# Fitting a minibinder to a plasmid stabilization protein

The target is a plasmid stabilization protein from Gammaproteobacteria. Its site combines a strand near the N-terminus with neighbouring helical surfaces.

Target sequence: MANYLVQKAASFRLDEIYQYSLNQWGEKKAKVYISELFDTFSTIEKNKLLSRSIPSEFSVRGYYYQHKKHFVYWKYLKSGEIGIVTILHQRMHQLKHFKNLPVV

Starting minibinder, 75 residues: MKEELIKEYEKLLEKMKKILKSPAFAIIVEKVMEKVRKGVSEEKLKKYVEKAKELLKKGNPELFEARNVLILLAN

Modelled complex:
């Protein structure tokens, strides 16, 4: 049984990503991509060493893992489980990706 | 019986879908049910059903947790 929780921000991002993907590529491709993101959460939980730590100069603590055009941000929770905090498009990941840039 | 447990679990997930109104959650419900039908043990399925019942009783803040728990059970 996987030990991760999808936090509220990441949940809303998943719906936004689905809606964008639906409009751009249709229902089949959008469903596949959402399924791939959920598979990515499981991959992160099972293989934490594949993630990179967020550099300390960004004043946030946590890790990230890239799937295609999106970066999945996660952290350890006090329970010992991991929390999927949010999902950002790659354009928002660069040094200034913590600014509010256009999403998805 | 395992088949009746599968039907009960699906009904519980459909109820959660109606409450959450989330397209991403609806997609995950489909994925979860596919995995459940392919080979989840009866013992695990009983635990999934009991957890889903518990989460539905807890109300709105627990519905975000219910979404997370169902994702955990699917993987």

Initially, binder helix 2 lies against target L14, D15, Y18, K31, I34 and F38. Binder helix 4 and the C-terminal tail reach the target strand, Y4 to V6.

All structures and binding outcomes here are computed, and none has been measured. Each step mutates the incumbent, the best design so far.

## Helix 2 and the tail

Step 1. Briefly, what does I27H do to binding?

Prediction: It impairs it. Binder I27 rests against target Y18, K31 and I34, a patch that probably prefers a nonpolar partner. The histidine variant cannot be placed reliably, and isoleucine stays.

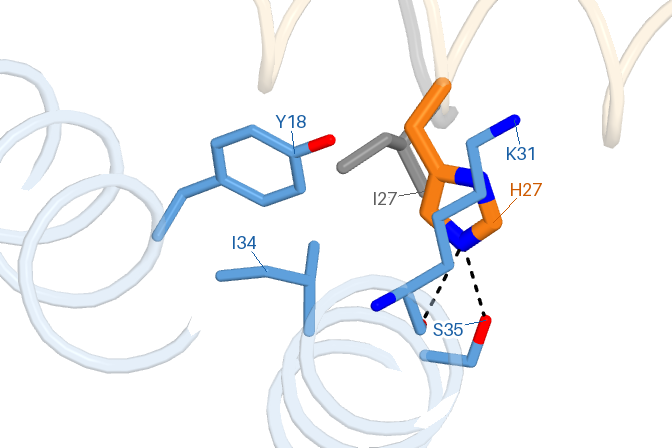
I27H beside target Y18, K31, I34 and S35, with the old side chain gray, the new one orange and target residues blue. The close-ups each come from a single predicted structure, whose polar contacts are dashed; a bond that most other predictions lack is treated as absent in the text.

Step 2. Is the I28Y variant a stronger binder than the incumbent, or a weaker one?

Prediction: Stronger, and it becomes the incumbent. Both side chains meet target F38, but tyrosine may offer that ring a broader surface. The gain comes even though binder L72 loses touch with target A2.

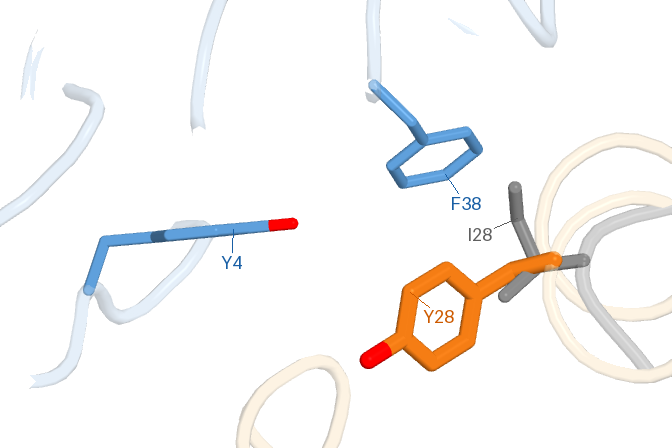
I28Y with target Y4 and F38.

Step 3. For binding, is N75F an upgrade or a downgrade?

Prediction: Neither; a sideways move, which is not kept. In the incumbent, N75 hydrogen-bonds to target N3, whereas phenylalanine only grazes target M1 and A2. That bond seems to contribute little.

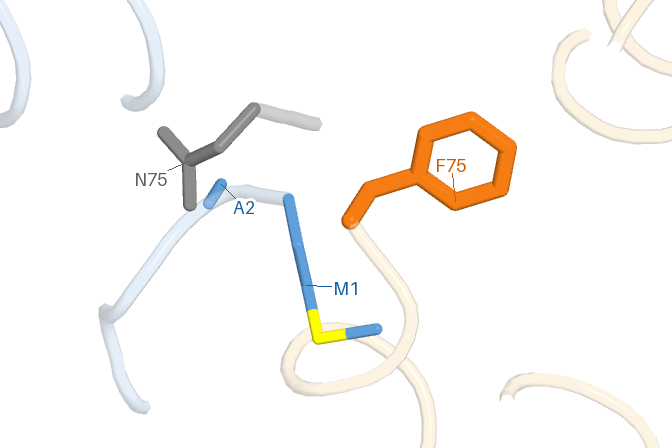
N75F near target M1 and A2, with the old binder laid onto the new pose.

Step 4. How does L72M affect binding?

Prediction: It impairs it. Binder L72 has no consistent partner, while methionine reaches target A2. The binder shifts, gaining contacts through L63 and R67 but losing the one between its P23 and target D15. The added contacts do not explain the decline, and leucine stays.

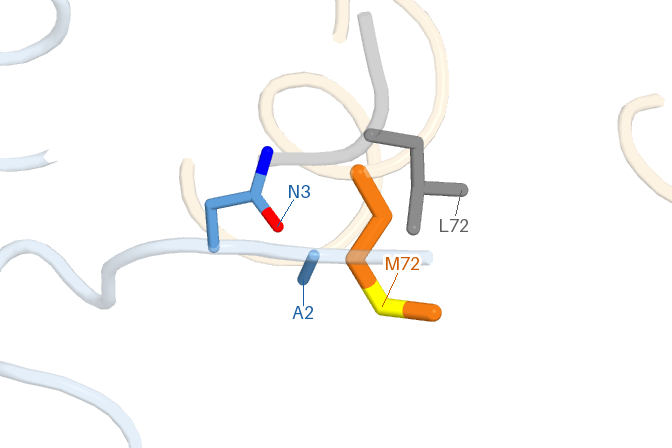
L72M with target A2 and N3.

Step 5. Does P23L make a stronger binder or a weaker one?

Prediction: A far weaker one, so proline remains. Binder P23 sits against target D15 and Y18; leucine still meets that tyrosine and makes a backbone hydrogen bond to the aspartate. With contacts so similar, the cost may lie in losing proline's rigidity at the start of helix 2.

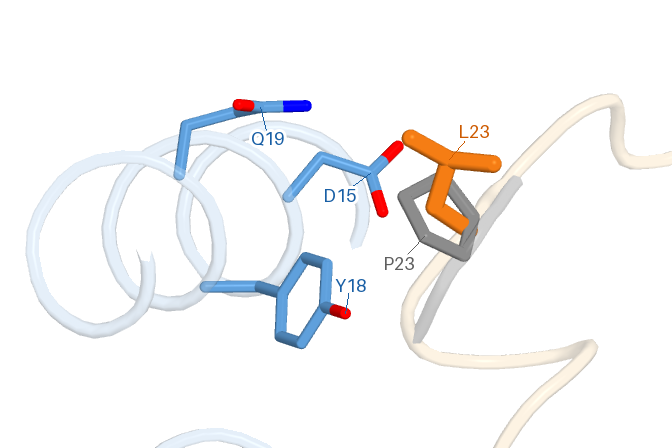
P23L with target D15, Y18 and Q19.

Step 6. Is I71Q an upgrade or a downgrade?

Prediction: Neither, and the incumbent stands. Both side chains lean on target L5, suggesting that this tail position tolerates a polar tip.

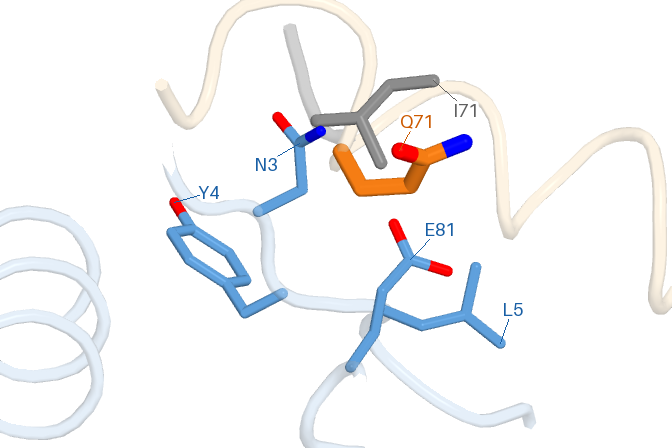
I71Q with target N3, Y4, L5 and E81.

## Helix 4

Step 7. What does R67Y do to binding?

Prediction: It improves it greatly, and the mutation is carried forward. Binder R67 hydrogen-bonds to target S11 and forms a salt bridge with target D15. Tyrosine instead nestles among target V6, S11, L14 and F38, and binder N68 gains a hydrogen bond to the target V6 backbone. Filling this largely hydrophobic patch probably outweighs the lost polar bonds, which must compete with water.

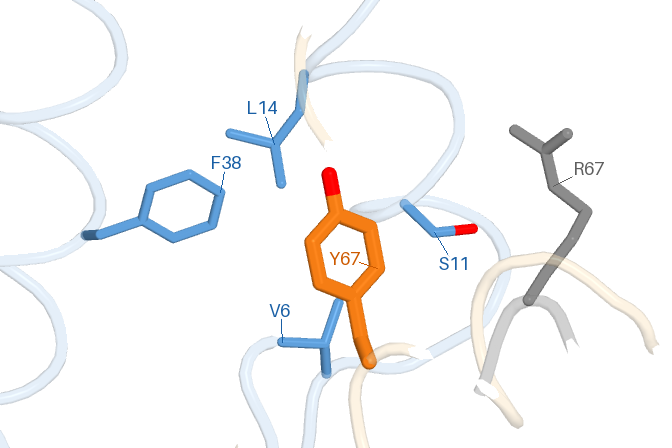
R67Y among target V6, S11, L14 and F38, with the old binder laid onto the new pose.

Step 8. Which better describes L63M/F64Y: stronger than the incumbent, or weaker?

Prediction: Weaker, so neither mutation is kept. Methionine preserves leucine's contact with target S11, and tyrosine adds target Q7 to phenylalanine's contact with target K8. Binder I71, however, leaves target Y4 and V6, while binder L72 picks up that Y4. This rearrangement may be costly, but neither mutation can be singled out.

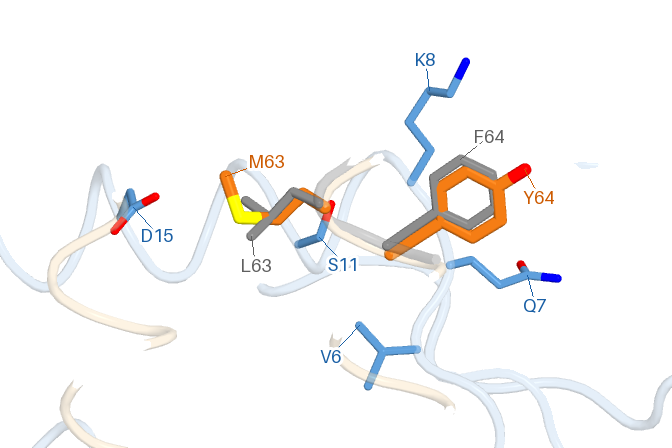
L63M/F64Y with target V6, Q7, K8, S11 and D15.

Step 9. For binding, is N68W an upgrade or a downgrade?

Prediction: A large downgrade, and it is discarded. Binder N68 touches target L5 and hydrogen-bonds to the target V6 backbone. Tryptophan finds no lasting contact, and the binder moves, breaking the salt bridge from its E62 to target K8. A small amide apparently suits this strand edge better than a bulky ring.

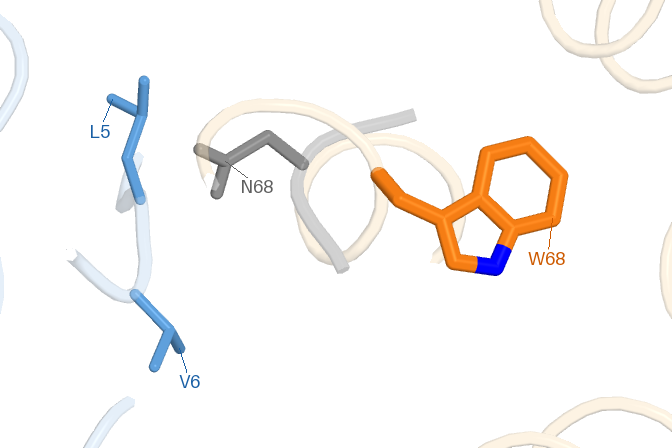
N68W with target L5 and V6.

## Position 28, the tail and the approach to helix 4

Step 10. Briefly, how does Y28K/L72F affect binding?

Prediction: It improves it, and both mutations join the incumbent. Lysine, like tyrosine, lies against target F38, presumably using its hydrocarbon stem. Binder L72 only brushes target E81, and F72 has no consistent partner. Next door, binder L73 gains packing against target Y4 and V6 and a backbone hydrogen bond to that Y4, while binder K31 leaves target S35 and F38. A better-seated tail may explain the gain, though credit cannot be divided between the mutations.

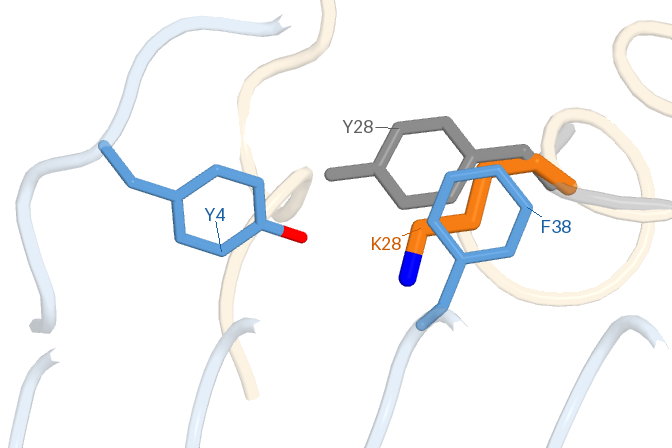
Y28K with target Y4 and F38.

Step 11. Is E62W/L63T a stronger binder or a weaker one?

Prediction: Far weaker, so the incumbent holds. Binder E62 pairs with the positive charge of target K8, and binder L63 covers target S11. Neither replacement engages the target consistently, and the binder changes position. Either loss, or both, could be responsible.

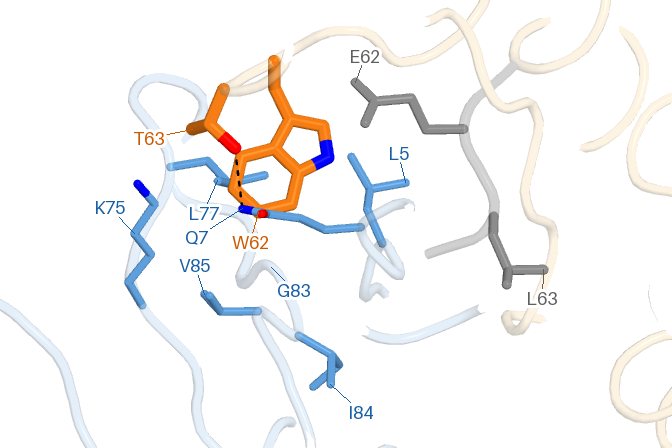
E62W/L63T with target L5, Q7, K75, L77 and G83 to V85, the old binder laid onto the new pose.

Step 12. Is L63F an upgrade or a downgrade?

Prediction: A large downgrade, and leucine stays. Phenylalanine keeps the contact with target S11 and adds target D15, but binder Y67 loses target L14 and binder L73 loses its hold on target Y4. The larger ring may disturb how helix 4 and the tail sit.

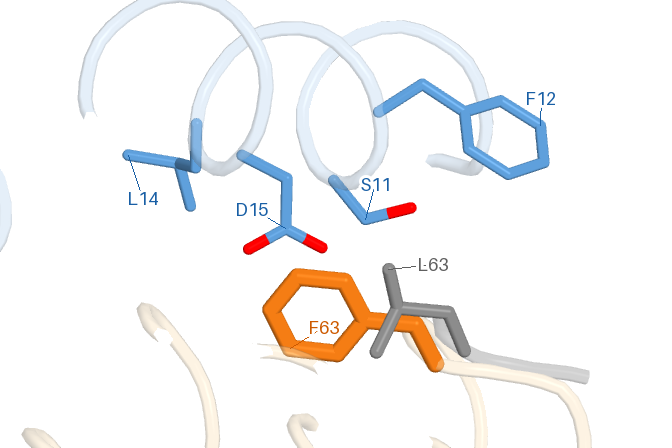
L63F with target S11, F12, L14 and D15.

Step 13. What does E62T/F64Y do to binding?

Prediction: It impairs it, and the pair is dropped. Threonine gives up the salt bridge to target K8, and the ring at binder position 64 moves from target Q7 and K8 to V6 and Q7. Binder N68 also releases the target strand, and binder Y67 loses target L14. The missing charge pair plausibly matters, but neither mutation is tested alone.

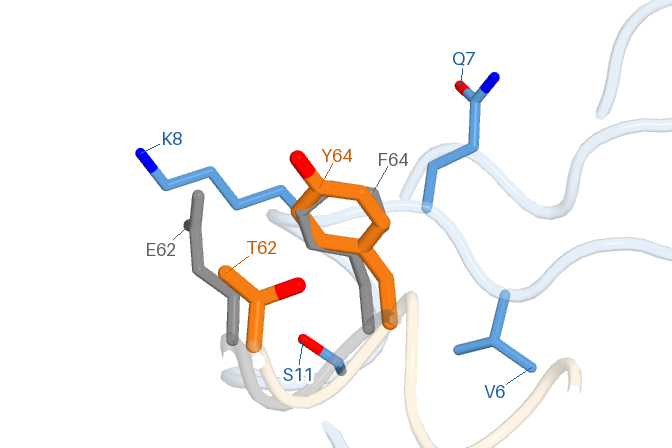
E62T/F64Y with target V6, Q7, K8 and S11.

## Helix 3, the tail and helix 2

Step 14. Does K44R make a stronger binder or a weaker one?

Prediction: Neither; it binds equivalently and is not adopted. Binder K44, in helix 3, skims target M1, and arginine makes fuller contact. Touching this chain end seems to add little.

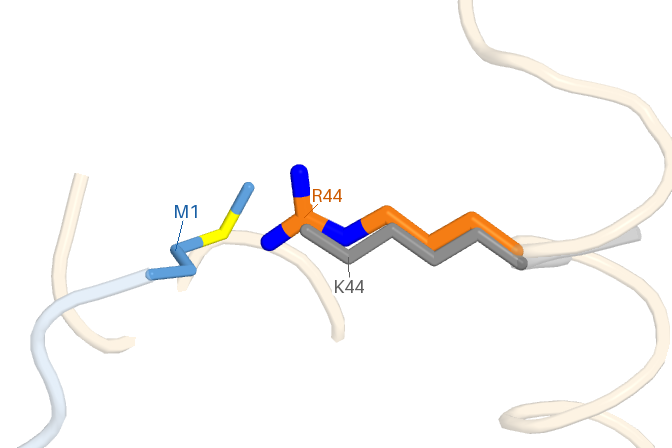
K44R with target M1.

Step 15. For binding, is A74F an upgrade or a downgrade?

Prediction: A downgrade, so alanine remains. Binder A74 tucks against target Y4, whereas phenylalanine merely grazes target K46. Binder L73 also loses its backbone hydrogen bond to target Y4, suggesting that the ring cannot fit where the methyl group does.

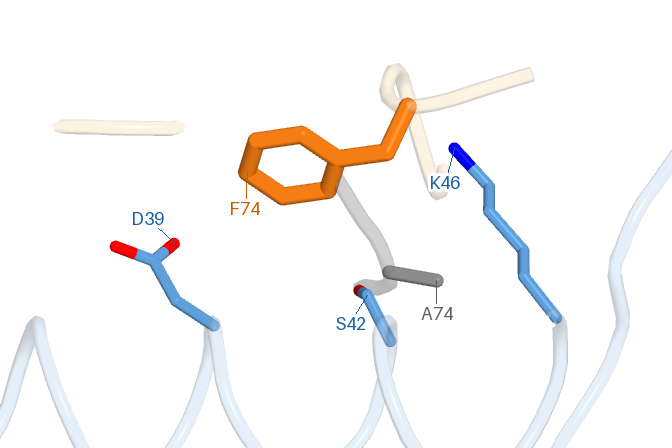
A74F near target D39, S42 and K46, with the old binder laid onto the new pose.

Step 16. How does K28D affect binding?

Prediction: It impairs it severely, and lysine stays. Binder K28 lies against target F38, but the aspartate variant yields no trustworthy placement to compare. Isoleucine, tyrosine and lysine all offer nonpolar surface to that ring; short, charged aspartate probably cannot.

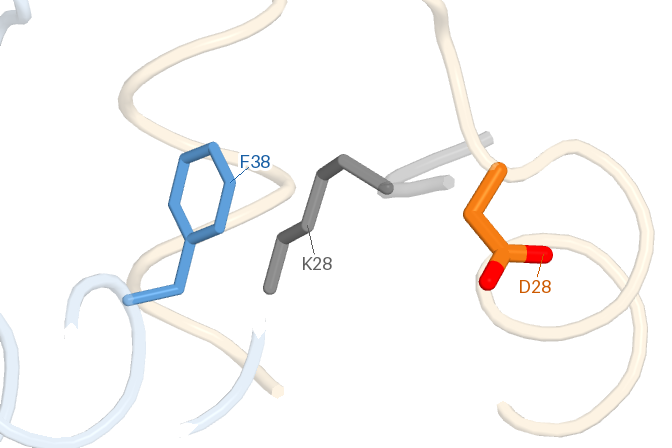
K28D beside target F38, with the variant laid onto the earlier design's pose.

Step 17. Is L73Q stronger than the incumbent, or weaker?

Prediction: Neither; it binds equivalently, and the incumbent stays. Glutamine keeps leucine's packing and backbone hydrogen bond with target Y4. It loses target V6 but adds hydrogen bonds to target S42 and the Y4 backbone. Binder K28 and K31 also gain polar contacts with target Y4 and D39, respectively. These gains may offset the lost packing.

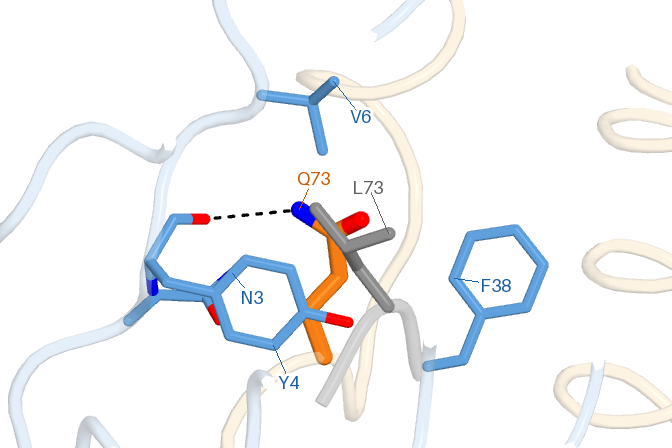
L73Q with target N3, Y4, V6 and F38.

## The whole interface

The best design comes from step 10. It carries I28K/R67Y/L72F relative to the start and is predicted to bind far better, with a confidently modelled interface.

Final sequence: MKEELIKEYEKLLEKMKKILKSPAFAIKVEKVMEKVRKGVSEEKLKKYVEKAKELLKKGNPELFEAYNVLIFLAN

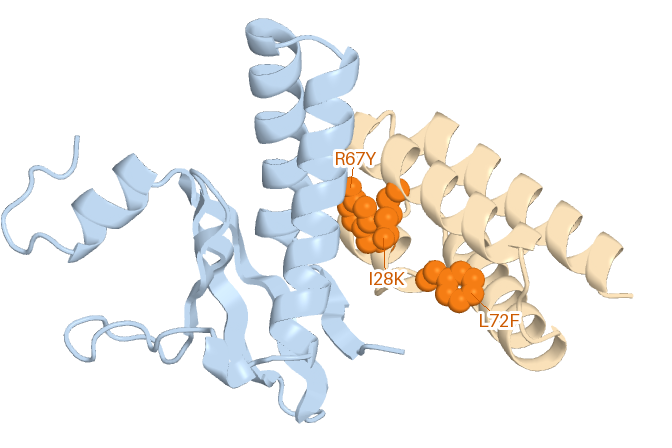
The final complex, with the target pale blue, the binder pale orange and side chains that differ from the start as orange spheres.

The predictions favor an aromatic side chain at binder position 67, where tyrosine fills the patch formed by target V6, S11, L14 and F38. In binder helix 2, they favor proline at 23 and a nonpolar residue at 27 against target Y18, plus enough hydrocarbon at 28 to meet target F38.

Along the target strand, they favor a small hydrogen-bonding amide at binder 68, a backbone hydrogen bond from 73 and a small residue at 74. Near target K8 and S11, the binder's acidic E62, aliphatic L63 and aromatic F64 remain preferred, although the evidence for 62 and 64 comes only from paired mutations.

Binder positions 44, 71, 73 and 75 tolerate the replacements tried. The predictions disfavor leucine at 23, histidine at 27, aspartate at 28, methionine at 72 and bulky rings at 63, 68 or 74.